# Side-chain swaps in a nanobody against an Ig-like domain of human IGSF10

Target, an Ig-like C2-type domain of human immunoglobulin superfamily member 10: PPLINGLYTNRTVIKATAVRHSKKHFDCRAEGTPSPEVMWIMPDNIFLTAPYYGSRITVHKNGTLEIRNVRLSDSADFICVARNEGGESVLVVQLEVL

Starting binder, a 124-residue nanobody (VHH): EVQLLESGGGEVQPGGSLRLSCAASGFTVSDYWMSWYRQAPGKQREWVSIILGTGVTRYAESVKGRFTISRDNAKNTLYLQMSSLRAEDTAVYYCARPLDRDRPFRPDDEYAYWGQGTLVTVKP

The predicted pose of the binder on its target:
């Protein structure tokens, strides 16, 4: 299974905070053979494959999720999945917006 | 042949609990991202929960804290444990499997295989 941010565990949970109207980044740098693809599962069950360029949300080619103009409604779980033929690894970000 | 058979539905009083089962055949449940959906009378089908290959789970906001998705690999069965049931949970519940084992990394929540559904009725 791919590494995410240098970790071998296939499931990692982190907690984060952000202030309303700010910008927040969450790294999800995946490594593996074959090279893994990175996808973020958004709180409304929308899947965003790197790279993705939206008005408030960017998923960078390296897997980093960027949220601009953070809203209270962004308080949720964001799931990064790194996947290749050998398996899948997951990073869960629990975001609380203040 | 891929088949999904839901069971465990029935009538329950508010605050009650039910466990839904989805017996799978023709594939191994843990190889796929598996989901529960529901459809209330007169409404569009809505997503309820998903379990990833790693076992990571996610829930619609309306059921978070009350429902638990799980699987039993020995029985090749997906479960939805429902508790603290409310009238608005009344619906036909469906389990779903995506088309591919290696679900594409594009935004795509369409599933290729569905069960026939099991009815949950929460009395007023």
């Amino acid at each position: 299974p791919p590494l995410i941010n240098g970790l071998y565990t296939n499931r990692t949970v982190i907690k984060a905070t952000a202030v309303r109207h700010s910008k927040k980044h969450f790294d999800c740098r995946a490594e593996g053979t074959p090279s893994p693809e990175v996808m973020w599962i958004m709180p409304d069950n929308i899947f965003l494959t790197a790279p993705y360029y939206g008005s408030r949300i960017t998923v960078h080619k390296n897997g980093t999720l960027e949220i601009r103009n953070v809203r209270l409604s962004d308080s949720a779980d964001f799931i990064c999945v790194a996947r290749n033929e050998g398996g899948e690894s997951v990073l869960v970000v629990q975001l609380e917006v203040l | 042949e891929v088949q999904l058979l839901e069971s465990g539905g029935g009538e329950v009083q508010p605050g009650g609990s039910l466990r839904l089962s989805c017996a799978a055949s023709g594939f191994t449940v843990s190889d796929y991202w598996m989901s529960w959906y529901r459809q209330a009378p007169g409404k569009q089908r809505e997503w309820v929960s998903i379990i990833l290959g790693t076992g990571v789970t996610r829930y619609a906001e309306s059921v978070k804290g009350r429902f638990t998705i799980s699987r039993d690999n020995a029985k090749n069965t997906l479960y939805l444990q429902m508790s603290s049931l409310r009238a608005e949970d009344t619906a036909v519940y469906y389990c779903a499997r995506p088309l591919d084992r290696d679900r594409p990394f594009r935004p795509d929540d369409e599933y290729a295989y569905w069960g026939q559904g099991t009815l949950v009725t929460v009395k007023p």

The site lay mostly on target β-strands, where Met39, Ile41, Phe47, Ile79, Val81, Val90 and Val92 formed a hydrophobic surface alongside the charged Arg11, Arg83 and Glu88. The starting binder met it with Trp33 in CDR1, framework Trp47, much of CDR2, and Arg101 and Phe105 in CDR3. Numbering is sequential along each chain and follows no antibody scheme.

All structures and effects on binding were computational predictions, and none was measured. Each variant was compared with its parent, the best design up to that point.

## R58G/D102E

The binder with R58G/D102E was predicted to bind less avidly than the parent. In the parent, CDR2 Arg58 lay against target Ile41, Pro43 and Ile79 and hydrogen-bonded to the backbone of Met42 and Pro43, while CDR3 Asp102 only grazed target Arg83. The variant could not be placed reliably. Removing the arginine side chain was the likelier cause, but neither swap was tested alone.

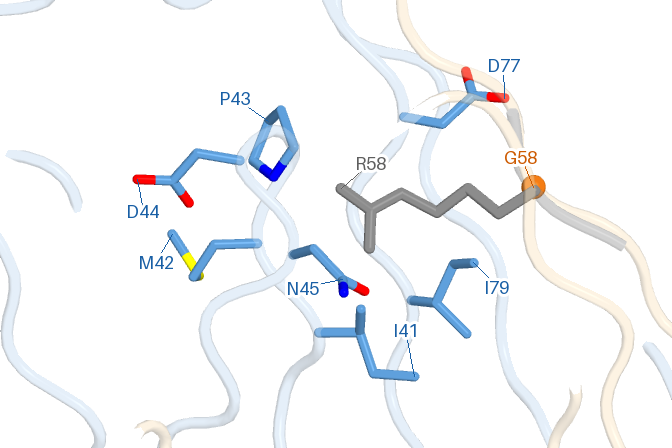
R58G beside target Ile41, Met42, Pro43 and Ile79, with the old side chain in gray, the new residue in orange and target residues in blue. Here and below, any dashes link polar atoms that lie close in one sampled model; the text follows the consensus of the predictions, so the two can differ.

## W33S/T54R

For W33S/T54R, the modelled interface bound worse. The parent's Trp33 covered target Met39, Ile41, Phe47, Val81 and Glu88 and hydrogen-bonded to Glu88. Its CDR2 Thr54 also bonded to Glu88 and touched target Val90. No dependable binding mode emerged for the variant. Serine cannot cover the area of an indole, and arginine is much longer than threonine, so either swap could have been responsible.

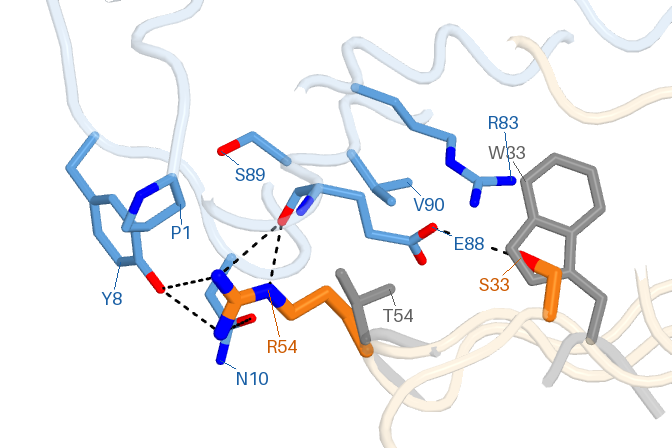
T54R and W33S, with target Asn10, Arg83, Glu88 and Val90.

## W33Y/R103W

W33Y/R103W was computed to be an affinity-reducing change. It shrank the binder's ring at position 33 and put a bulky indole in place of CDR3 Arg103, which had only brushed target Arg83. The variant's position on the target was uncertain, so its contacts offered no explanation.

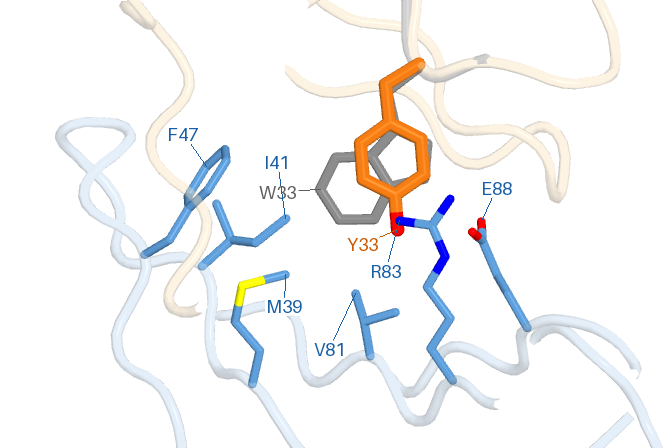
W33Y, with the variant laid onto the earlier design's pose, among target Met39, Ile41, Phe47 and Glu88.

## R58W/R101W

Binding was evaluated for R58W/R101W, which hurt it in the prediction. Binder Arg58 had bonded to the target backbone at Met42 and Pro43, and the main chain of binder Arg101 to target Arg83. The variant gave no trustworthy complex. A rigid indole may have fitted poorly at either position.

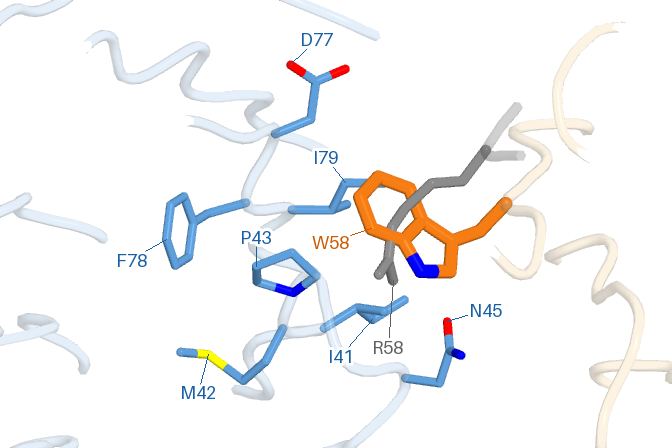
R58W near target Ile41, Met42, Pro43 and Ile79.

## W33Y

With W33Y alone, the binder was expected to bind about as avidly as the parent, and the swap was not kept. Tyr33 retained target Met39, Phe47 and the hydrogen bond to Glu88 but no longer reached Ile41 or Val81. Binder Thr54 also lost its side-chain bond to Glu88. A smaller aromatic donor thus appeared adequate, which pointed to R103W, alone or in combination, as the source of the W33Y/R103W loss.

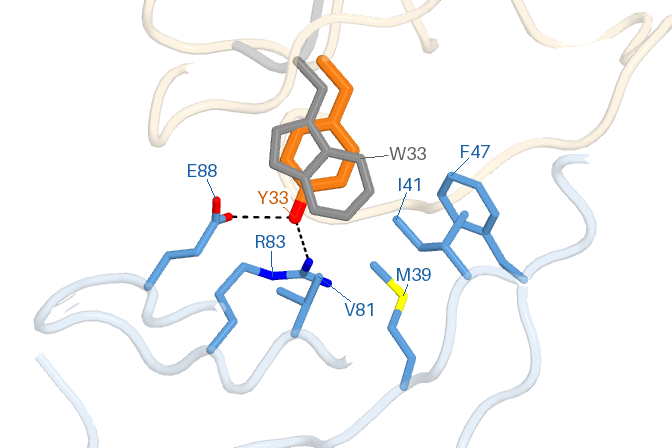
W33Y among target Met39, Ile41, Phe47, Val81 and Glu88.

## T54R/D108L

The T54R/D108L interface was predicted to bind worse. Binder Thr54 had sat against target Glu88 and Val90, with its backbone bonded to Arg11 and Glu88, whereas CDR3 Asp108 had no lasting contact. The variant had no well-defined placement. T54R again accompanied a loss, perhaps because a long cation fitted badly near target Arg11, although it was not isolated.

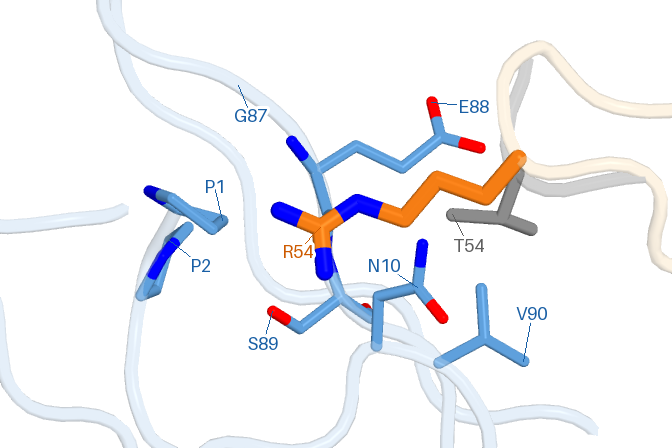
T54R, with the variant laid onto the earlier design's pose, near target Asn10, Glu88 and Val90.

## R58H

R58H was computed to be a strongly affinity-enhancing change, and this variant became the parent. Binder His58 kept arginine's contacts with target Pro43 and Ile79 and its hydrogen bond to the Met42 backbone, but gave up Ile41 and the bond to Pro43. Framework Lys64 gained a salt bridge to target Asp77.

The compact imidazole may have supplied the useful bond with less flexibility and charge, letting the framework settle toward Asp77. That reading fitted the earlier variants, since glycine offers no side-chain donor and tryptophan is much bulkier.

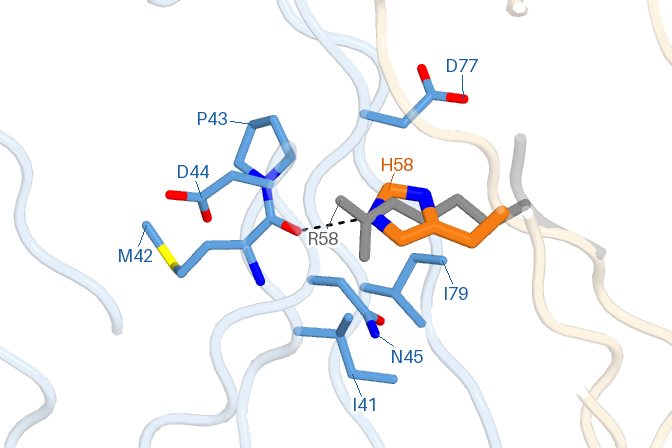
R58H beside target Met42, Pro43, Asp77 and Ile79.

## L52H/T54V

On the R58H parent, L52H/T54V greatly hurt predicted binding. CDR2 Leu52 had rested on target Ile41, and binder Thr54 had hydrogen-bonded to target Glu88. The variant could not be positioned with confidence. It put a polar ring at a hydrophobic contact and removed the threonine hydroxyl, and the pair did not separate these effects.

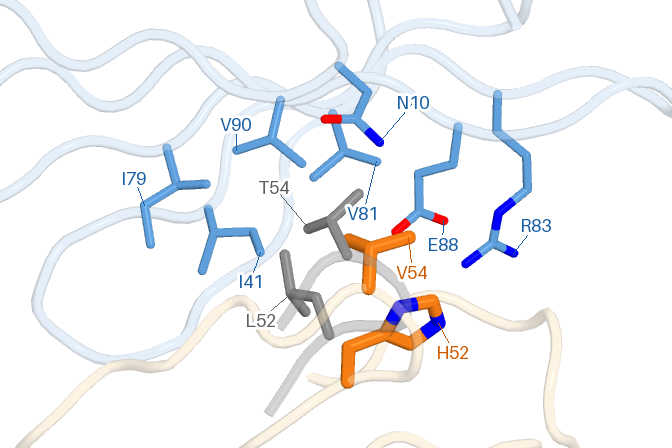
T54V and L52H, with target Ile41, Val81, Glu88 and Val90.

## L99I/F105G

The binder with L99I/F105G was predicted to bind about as avidly as the parent, which was retained. Neither leucine nor isoleucine at CDR3 position 99 engaged the target steadily. Binder Phe105 had lain across target Glu37, Met39, Val81 and Arg83, whereas Gly105 only skimmed Phe47. The ring therefore seemed to contribute less than its contacts implied.

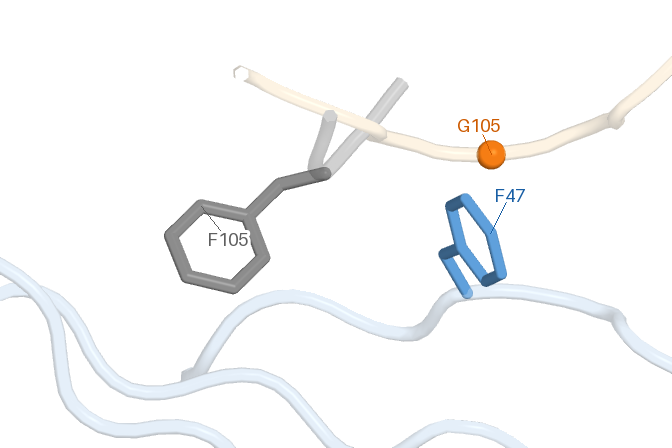
F105G, with the old binder laid onto the new pose, near target Phe47.

## G53L/F105Y

For G53L/F105Y, the modelled interface bound better, and both swaps were carried forward. CDR2 Leu53 kept glycine's backbone hydrogen bond to target Glu88 and added packing against that residue. Binder Tyr105 hydrogen-bonded to target Glu37 and touched Met39 and Phe47, leaving Val81 and Arg83. Binder Thr54 gained contact with target Arg11. Closer enclosure of Glu88 was a plausible reason for the gain, but neither swap could be credited alone.

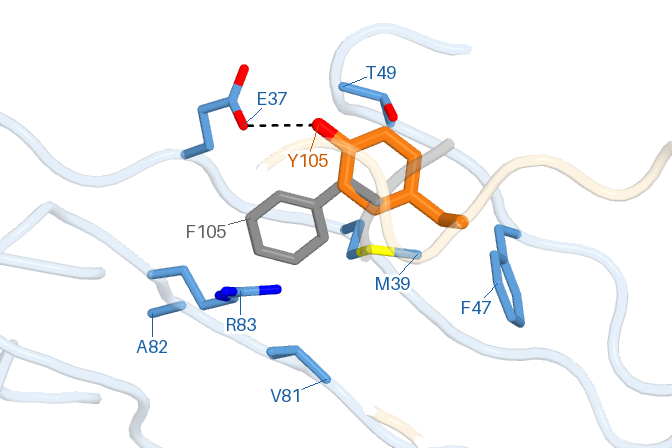
F105Y among target Glu37, Met39, Phe47 and Arg83.

## W33R/P104D

W33R/P104D was predicted to be a strongly affinity-reducing change. Binder Arg33 lost tryptophan's hydrophobic contacts and its bond to target Glu88, and brought a positive charge close to target Arg83. Binder Thr54 lost its bonds to Glu88 and its contact with Arg11. CDR3 position 104 touched the target only marginally as either proline or aspartate, so lost packing and repulsion at position 33 were the likelier causes.

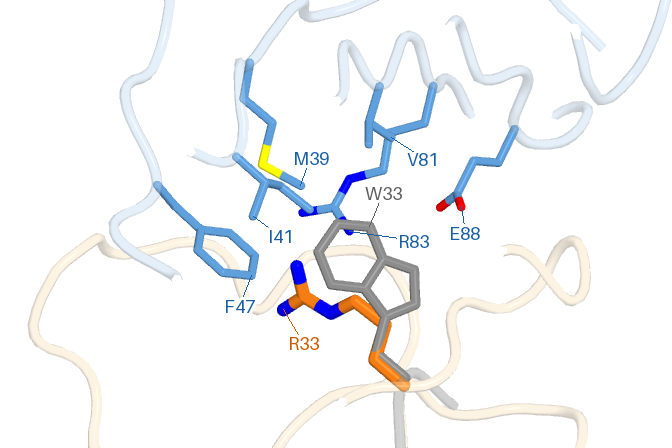
W33R among target Met39, Phe47, Arg83 and Glu88.

## T54E/R106W

Binding was modelled for T54E/R106W, which hurt it. Binder Glu54 kept the backbone bonds to target Arg11 and Glu88 and added a hydrogen bond to Asn10. However, it lost threonine's packing against Arg11 and Val90 and its side-chain bond to Glu88. CDR3 Trp106 lay against target Phe47, which arginine had scarcely reached. The lost packing, or a carboxylate beside Glu88, may have outweighed the additions.

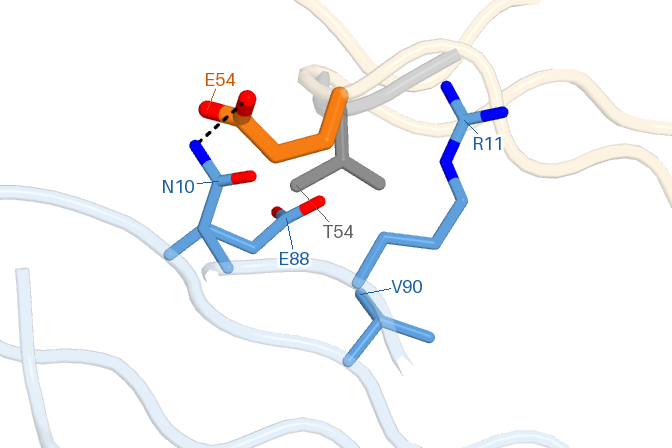
T54E beside target Asn10, Arg11, Glu88 and Val90.

## L53R

The binder with L53R was expected to bind less avidly than the parent. Arg53 formed a salt bridge with target Glu88, but lacked leucine's backbone bond to it and approached target Arg83. Binder Thr54 lost its backbone and side-chain bonds to Glu88, although binder Asp102 gained a backbone bond to Arg83. The new ion pair apparently did not repay the charge repulsion and the disrupted CDR2 hydrogen bonds.

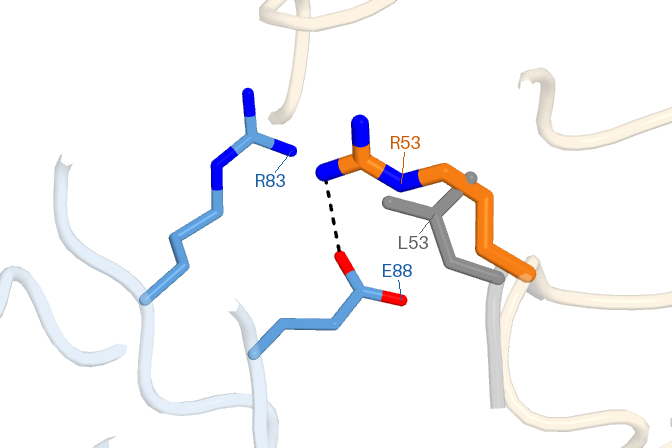
L53R with target Arg83 and Glu88.

## T54I/Y59I

The T54I/Y59I interface was predicted to bind much as before, and the parent stood. Binder Ile54 preserved the packing against target Asn10, Arg11, Glu88 and Val90 and the backbone bonds, losing only the hydroxyl's bond to Glu88. CDR2 position 59 lost a glancing contact with target Pro43. The hydroxyl thus looked dispensable, which made L52H the stronger suspect in L52H/T54V.

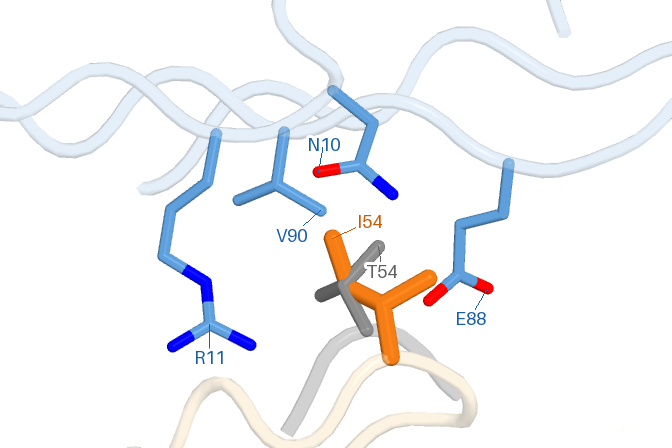
T54I beside target Asn10, Arg11, Glu88 and Val90.

## P104A/Y105H

P104A/Y105H was computed to be roughly affinity-neutral and was not kept. Binder Ala104 lost proline's faint contacts with target Phe47 and Arg83. Binder His105 only grazed Phe47, without tyrosine's bond to Glu37 or its packing against Met39. As with glycine, losing contacts at position 105 appeared to cost little.

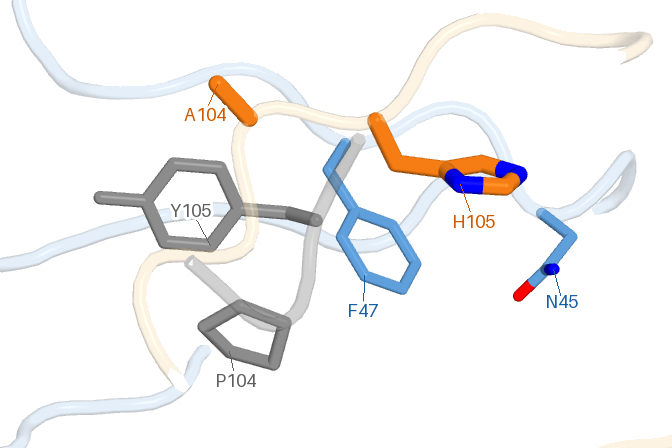
Y105H and P104A, with the old binder laid onto the new pose, near target Asn45 and Phe47.

## W33H/T54R

W33H/T54R greatly hurt predicted binding. It replaced both binder Trp33, which covered the target's hydrophobic patch, and Thr54, which held target Glu88, and no reliable complex resulted. Histidine is smaller and more polar than tryptophan or tyrosine, but every variant containing T54R had fared worse, so the blame could not be divided.

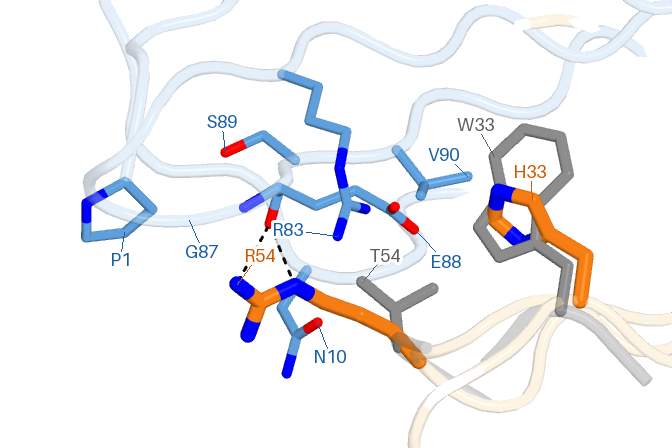
T54R and W33H, with target Asn10, Arg83, Glu88 and Val90.

## I50V/Y105I

The binder with I50V/Y105I was predicted to bind more avidly than the parent, and both swaps were kept. CDR2 Ile50 had lightly touched target Asn45 and Phe47, and binder Tyr105 had engaged target Glu37, Met39 and Phe47. Neither new residue made a lasting contact.

The gains appeared elsewhere. Binder Arg101 exchanged its backbone bond to target Arg83 for a bond to the Asn84 backbone, while binder Asp102 gained packing and a backbone bond with Arg83. Binder Trp33 and Trp47 lost packing against target Glu88 and Asp44, respectively. The smaller side chains may have let CDR3 reseat around Arg83, though neither swap was isolated.

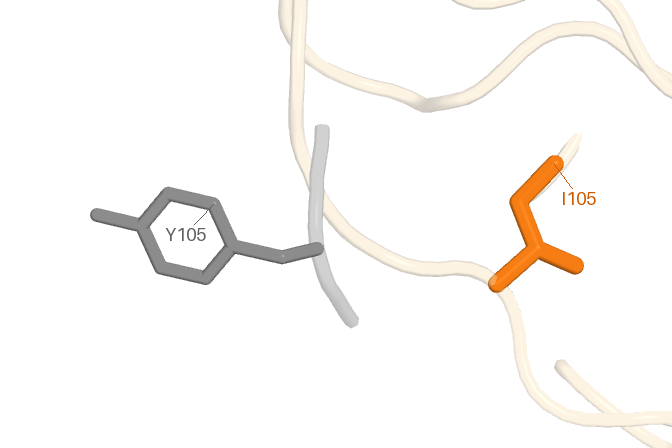
Y105I, with the old binder laid onto the new pose and no target residue close enough to draw.

## R58H/G53L/I50V/F105I

The best design overall carried these four swaps and was predicted to bind far better than the start, with a confidently modelled interface.

Its sequence: EVQLLESGGGEVQPGGSLRLSCAASGFTVSDYWMSWYRQAPGKQREWVSVILLTGVTHYAESVKGRFTISRDNAKNTLYLQMSSLRAEDTAVYYCARPLDRDRPIRPDDEYAYWGQGTLVTVKP

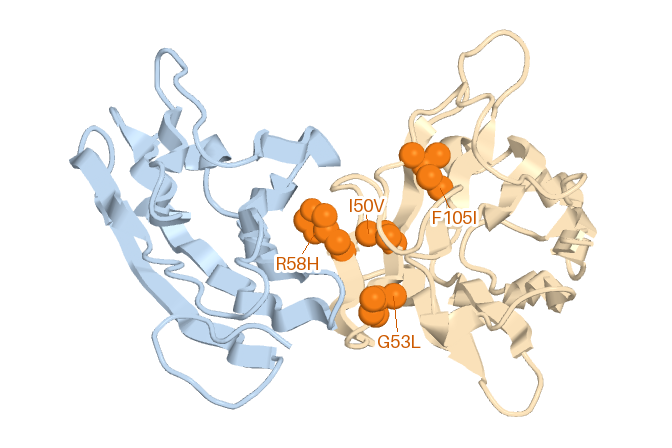
The whole final complex, with the target in pale blue, the binder in pale orange and side chains that differ from the start as orange spheres.

## What the predictions favored

The predictions favored an interface carried by CDR1 and CDR2. Binder position 33 suited a large aromatic, tryptophan or tyrosine, that covered target Met39 and Phe47 and donated a hydrogen bond to Glu88. Binder Leu52 and Val56 supplied hydrophobic contacts with target Ile41 and with Val90 and Val92. Positions 53 and 54 held Glu88 through their backbone and did best with uncharged side chains: leucine at 53, and threonine or isoleucine at 54. The clearest single gain came from histidine at 58, bonded to the target Met42 backbone and accompanied by a salt bridge from binder Lys64 to target Asp77.

In the final CDR3, Arg101 bonded to target Asn84, Asp102 formed a salt bridge with target Arg83, and Pro104 lay against target Met39 and Phe47. Position 105 needed no aromatic ring.

The predictions disfavored arginine at binder position 53, and probably at 33 and 54, plausibly because target Glu88 was flanked by Arg83 and Arg11. On the weaker evidence of paired swaps, they also argued against serine or histidine at 33, histidine at 52, glutamate at 54, glycine or tryptophan at 58, and tryptophan at 103.